# Antibody substitutions against a MoaD/ThiS family protein

The target was a MoaD/ThiS family protein from Candidatus Bathyarchaeota archaeon.

Target sequence: MENLKVTVRFYASLRERLGVKKVNLQLEEGSSFTSAMEKLAETLGNKADAIFDKLKIKDSVMVSVNNNLVKPSDLTELKLKDGDVIDIMPLPSGG

Starting antibody Fv, numbered sequentially along each chain: VH: QVQLVQSGAEVKKPGASVKVSCKAFGYTTDDIWIHWVRQAPGQGLEWVGWIVPGAHMINYAQKFQGRVTMTRDTSISTAYMELSRLRSDDTAVYYCARHYQDKPRYDIWGQGTMVTVSS VL: DIQMTQSPSSVSASVGDRVTIACRASESKSLSLNWYQQRPGKAPQLLIYAKSNLHSGVPSRFSGSGSGTDFTLTINSLQPEDFATYYCQQLYGWELTFGGGTKLEIK

Predicted structure:
């Protein structure tokens, strides 16, 4: 049963590239961040490469969970809770 | 015309907290980033942290982690920086500055807020 | 562990002189390198972004260059209004680092 509701929001140039401001995900209880990202990539379809390289979040993208920035090494083991908000934005580039 | 207007000067005693506001005029997007930068008298610029008010996404400089809180009220286009457990070496002018989206340069600055910490 | 070192910390020069200010990054990982001018009592103002691009309204006597860890700001034909302190700044990750500043005094 899918009991978790997670909101994923996009910022800056990602909004334009993806064409949406947010995606709502329905997930199974106990879902990991990795599982949520797989479902996000499926939802985004061919636009998923704005964020992912081979289903991994690009080094050029920064992630927070509930307003707390999370390092890539900590993301793979992160468990999600109902109502979690994930914010995704590009790192500022050189100009 | 994009403009950042900050709250007025503050005088505080050691151990107190201060909350500085930065109101944005003339922008219509969620994509503005507000950085806080301070400058002690006669000293250089020091980055404190940033907030994206539309996302409430926040990053603090390591030096200030645990003492700084950045918040916002999007209904009045205002960002806030609160610094707690003030010390005399927190005496500085505090600036808010923005950069637009993911362009990493401060193109608009507030006028600065002097915070003086003295006993 | 990113540091920006500026040199000199101060310089005195005459109107019409050519002045060069140096900025060195501790690592070659800069996403962007910018230069700011700060006049006494005023907020800083952007001069140069992405190493060598002049911000709108900046006179052409200002130029930036550099590569790797070494960057320079050059002011050709110094004018009285150029009396100010100059800062380099870089972005690494989501953190920003300023150089220590160079105070330019007009003789």

All structures and binding effects described here were computed, not measured.

## Heavy-chain H99Q

The first mutant carried heavy-chain H99Q in CDR-H3, and computed binding went up sharply. Histidine had only grazed target P92, whereas glutamine packed against it and hydrogen-bonded to its backbone. Light-chain G93 also gained a backbone hydrogen bond to target S93. The flexible amide probably reached a backbone group that the ring could not. This mutant became the running best.

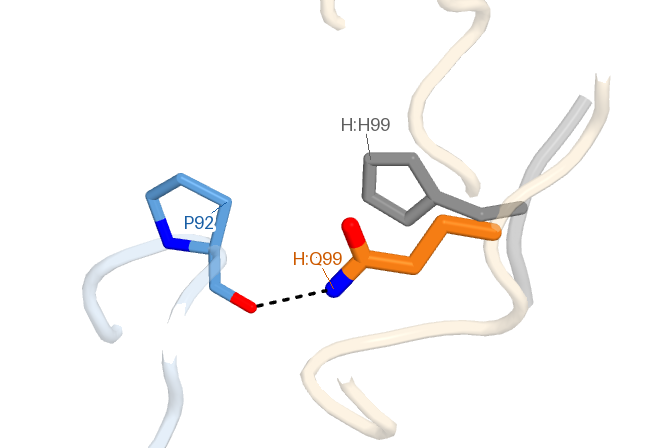
Heavy-chain H99Q beside target P92, with the old side chain gray, the new one orange and the target blue. In every panel, a dashed line is a polar contact in that particular model; the text follows the consensus of the predictions, so the two can differ.

## Light-chain G93F

Computed binding went down steeply with light-chain G93F, in CDR-L3. The glycine's hydrogen bond to target S93 disappeared, and phenylalanine merely brushed target L91. Heavy-chain Q99 and D102 also lost their bonds to the target backbone, suggesting that the substitution disturbed the fit well beyond its own loop.

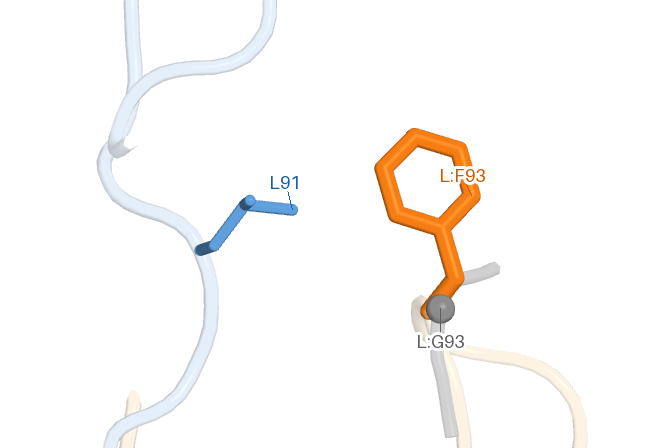
Light-chain G93F near target L91, with the old binder laid onto the new pose.

## Light-chain G93N

A smaller, polar substitution, light-chain G93N, also sent computed binding far down. Asparagine found no lasting partner, and the same hydrogen bonds were lost. The position seemed to depend on glycine's tiny size or backbone freedom.

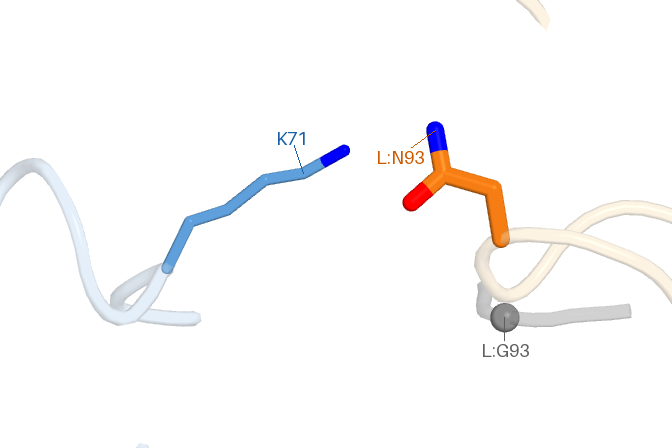
Light-chain G93N with target K71, the old binder superimposed on the new pose.

## Heavy-chain A55P

With heavy-chain A55P in CDR-H2, computed binding went up. Alanine had rested against target Y11 and D87, and proline kept the D87 contact. Elsewhere, light-chain Y92 and G93 engaged the target's terminal G95, while heavy-chain D31 lost a hydrogen bond to target A12. Proline restricts the backbone and may have steadied a useful loop shape. It joined H99Q in the running best.

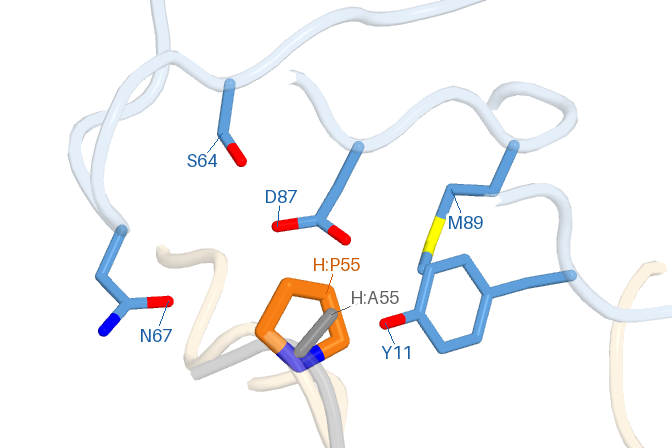
Heavy-chain A55P among target Y11, S64, N67, D87 and M89.

## Heavy-chain D102L

Heavy-chain D102L, in CDR-H3, drove computed binding down by a large margin. Aspartate had hydrogen-bonded to both the side chain and the backbone of target S13. Leucine still lay against target S13 and P90, but its hydrocarbon side chain could form neither bond, which probably accounted for the drop.

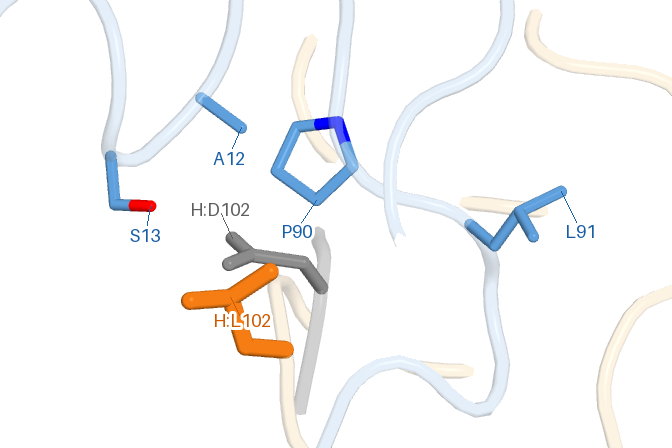
Heavy-chain D102L with target A12, S13, P90 and L91.

## Heavy-chain P55R

Back in CDR-H2, computed binding went down with heavy-chain P55R. Arginine traded proline's contact with target D87 for packing and a hydrogen bond at target Y11, but brought its positive charge close to target R15. Losing proline's rigidity may have been the underlying cost, with repulsion adding to it.

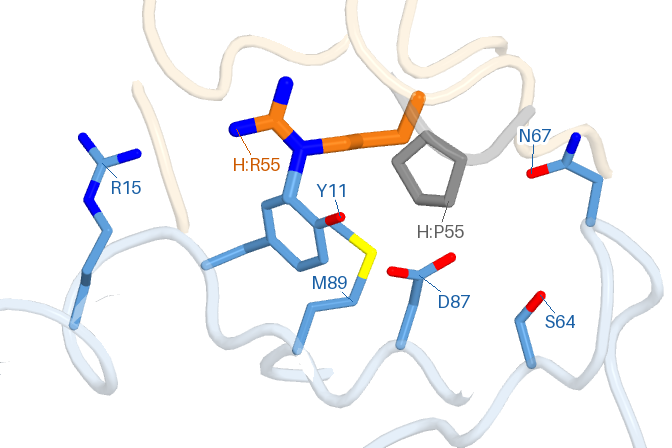
Heavy-chain P55R and nearby target residues, including Y11, R15 and D87.

## Heavy-chain W50L

The next mutant, heavy-chain W50L in CDR-H2, took computed binding a long way down. Tryptophan had spanned target M62 and P92, whereas leucine reached only P92. New light-chain contacts with target P92 and S93 did not compensate, so the breadth of the aromatic ring appeared to matter.

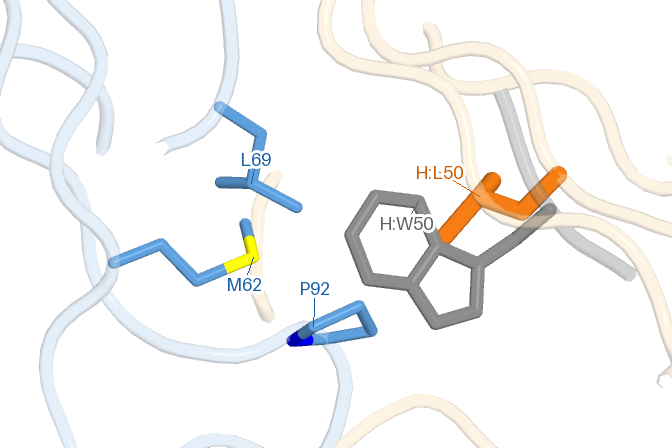
Heavy-chain W50L facing target M62, L69 and P92.

## Light-chain G93D

Light-chain G93D brought computed binding down heavily. Glycine's backbone had been bonded to target S93 and G95, while aspartate held no stable contact. Heavy-chain Q99 again lost its hydrogen bond to target P92. Aromatic, neutral polar and acidic replacements had now behaved alike, strengthening the inference that glycine itself was needed.

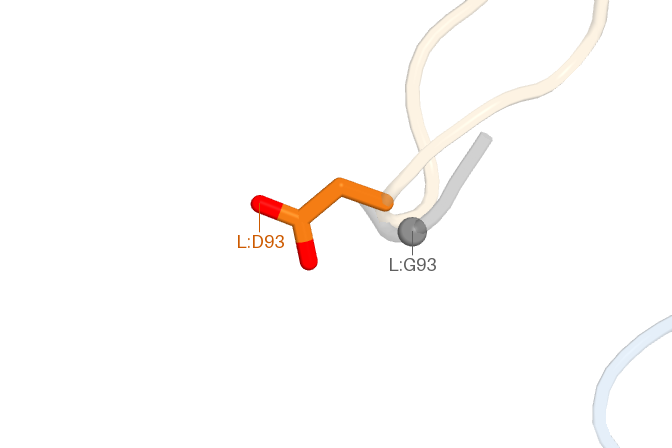
Light-chain G93D, with the old binder laid onto the new pose and no target residue near enough to draw.

## Heavy-chain N59T

Computed binding went down after the CDR-H2 substitution heavy-chain N59T. Asparagine had only skimmed target K71, and threonine had no persistent contact. The light chain let go of target G95, but the local contacts offered little explanation.

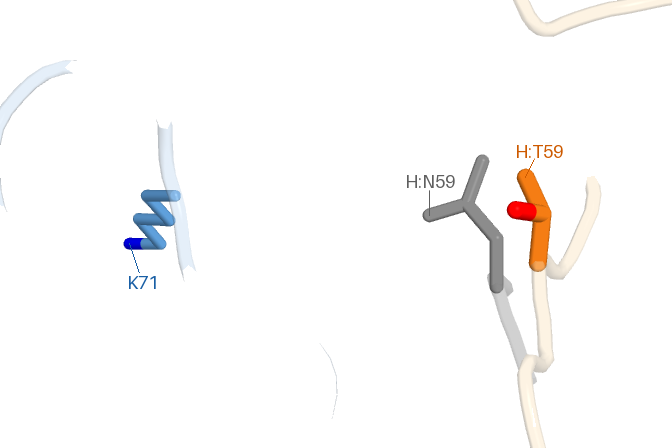
Heavy-chain N59T near target K71.

## Heavy-chain P55H

In the heavy-chain P55H mutant, computed binding went down. Histidine leaned on target Y11 and M89 instead of D87, and the light-chain contacts with target G95 were lost. Alanine, arginine and histidine had all trailed proline, consistent with loop shape counting for more than added side-chain contact.

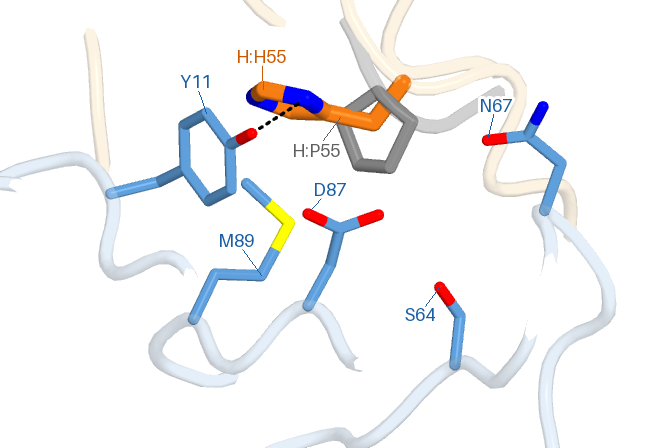
Heavy-chain P55H among target Y11, S64, N67, D87 and M89.

## Heavy-chain W33F

Heavy-chain W33F, in CDR-H1, moved computed binding up. Phenylalanine kept tryptophan's contacts with target M89 and P92 and exchanged A12 for M62. Nearby, heavy-chain D30 gained a salt bridge to target R15, and heavy-chain D31 settled against target Y11 and A12. The smaller ring may have fitted the methionine-rich patch better and let its loop sit closer.

The contacts with target G95 vanished here too, so they were apparently dispensable. W33F was carried forward with H99Q and A55P in the running best.

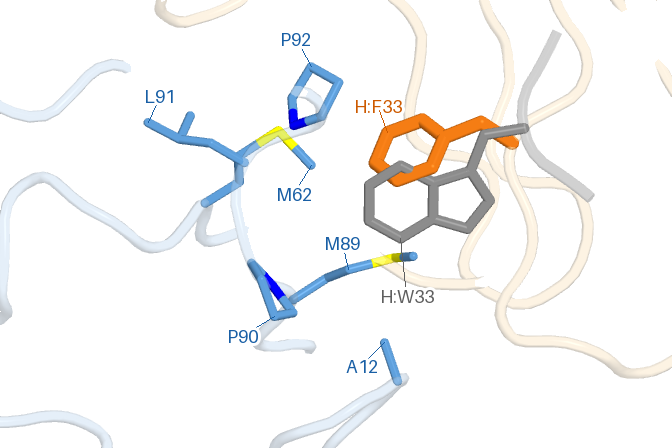
Heavy-chain W33F with target A12, M62 and M89 through P92.

## Heavy-chain D31F

Computed binding went down markedly with heavy-chain D31F, also in CDR-H1. Aspartate had formed a salt bridge with target R15 and a hydrogen bond to the backbone of target A12. Phenylalanine preserved the packing against target Y11 and A12 and added M89, but that seemed a poor exchange for the polar interactions.

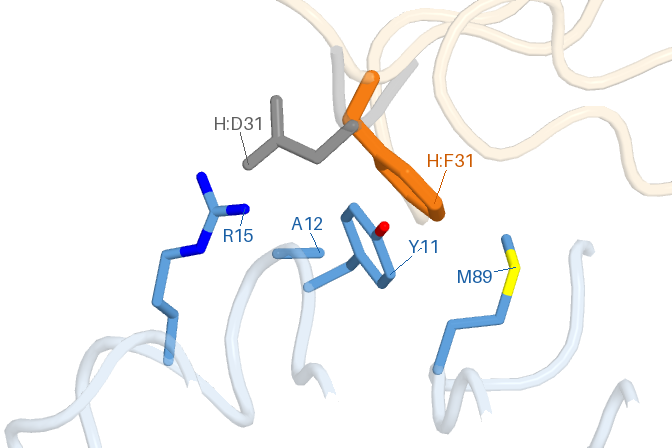
Heavy-chain D31F beside target Y11, A12, R15 and M89.

## Heavy-chain D102Q

With heavy-chain D102Q, computed binding went far down. Glutamine hydrogen-bonded to the backbone of target P90 and L91 in place of S13, and heavy-chain D31 lost its salt bridge to target R15. Taken with the leucine mutant, this suggested that polarity alone was insufficient and that target S13 suited a short carboxylate.

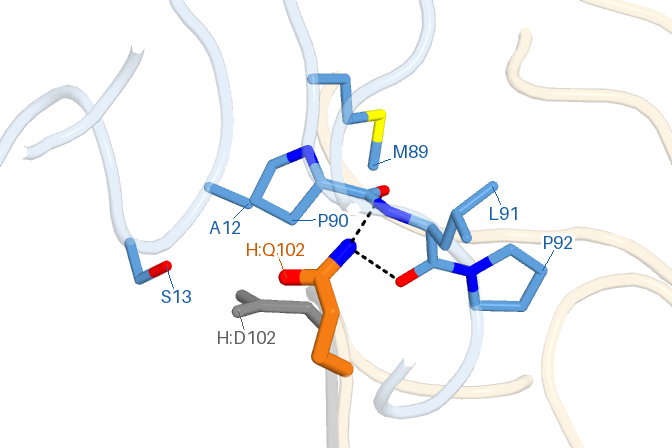
Heavy-chain D102Q with target A12, S13 and M89 through P92.

## Heavy-chain P104L

The CDR-H3 substitution heavy-chain P104L sent computed binding down. Both residues sat against target S93, and the unchanged contacts did not explain the result. Proline may have been supporting the loop's conformation.

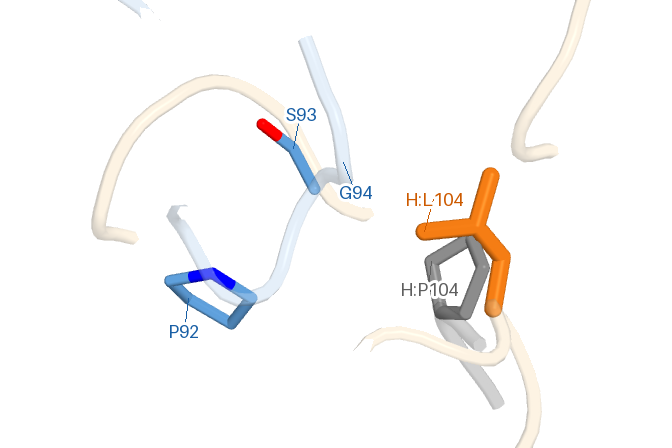
Heavy-chain P104L alongside target P92, S93 and G94.

## Heavy-chain D31Y

For heavy-chain D31Y, computed binding went down. Tyrosine packed against target Y11 and R15 and hydrogen-bonded to R15. However, the bond to target A12 was gone, as were the salt bridges from heavy-chain D30 and D31. Its hydroxyl may have recovered part of aspartate's polar role, which would fit a milder loss than with phenylalanine.

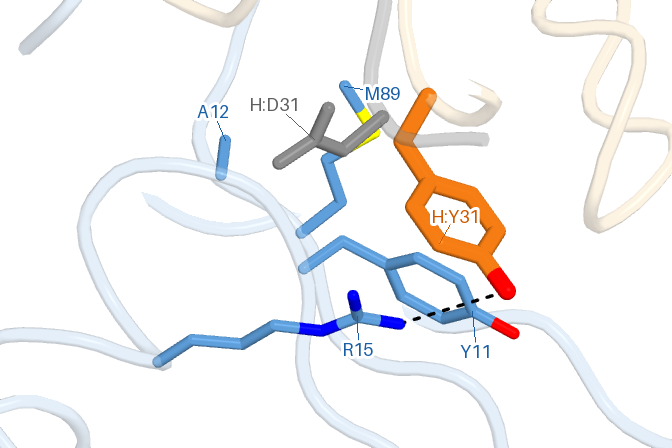
Heavy-chain D31Y beside target Y11, A12, R15 and M89.

## Heavy-chain W50E

Heavy-chain W50E pushed computed binding down sharply. Tryptophan had covered target M62 and P92, but this mutant could not be placed reliably on the target, so its contacts were unknown. Like leucine, glutamate lacked the broad ring, and its charge was probably ill suited to that nonpolar surface.

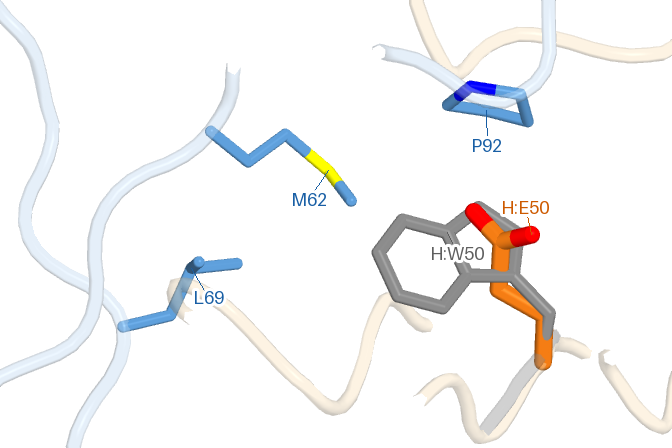
Heavy-chain W50E laid onto the earlier design's pose, with target M62, L69 and P92.

## Heavy-chain H99Q + A55P + W33F

The best design overall combined heavy-chain H99Q + A55P + W33F. Its computed binding went up greatly relative to the start, and its interface was predicted with confidence.

Final sequence: VH: QVQLVQSGAEVKKPGASVKVSCKAFGYTTDDIFIHWVRQAPGQGLEWVGWIVPGPHMINYAQKFQGRVTMTRDTSISTAYMELSRLRSDDTAVYYCARQYQDKPRYDIWGQGTMVTVSS VL: DIQMTQSPSSVSASVGDRVTIACRASESKSLSLNWYQQRPGKAPQLLIYAKSNLHSGVPSRFSGSGSGTDFTLTINSLQPEDFATYYCQQLYGWELTFGGGTKLEIK

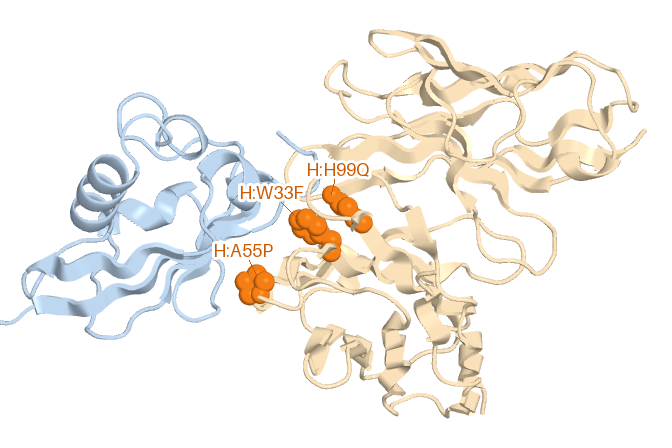
The whole final complex, with the target pale blue, the binder pale orange and the side chains of heavy-chain H99Q + A55P + W33F as orange spheres.

## What the target wanted from a binder

The predictions favored a hydrophobic center over target M62, L69, M89 and P92, supplied by heavy-chain F33, W50 and M57 and light-chain W94, although the last two were never varied. The preferred ring size depended on the site: phenylalanine at heavy-chain 33, but the broad tryptophan at heavy-chain 50.

Around that center, they favored well-matched polar groups on the heavy chain: aspartate at 31 for target R15 and A12, glutamine at 99 for the backbone of target P92, and aspartate at 102 for target S13. They also preferred prolines at heavy-chain 55 and 104 and glycine at light-chain 93, probably for loop shape, and asparagine over threonine at heavy-chain 59.

On this computed evidence, the substitutions to avoid were those that added a side chain at light-chain 93, neutralized either of those aspartates, removed either proline, or put a smaller or charged residue at heavy-chain 50.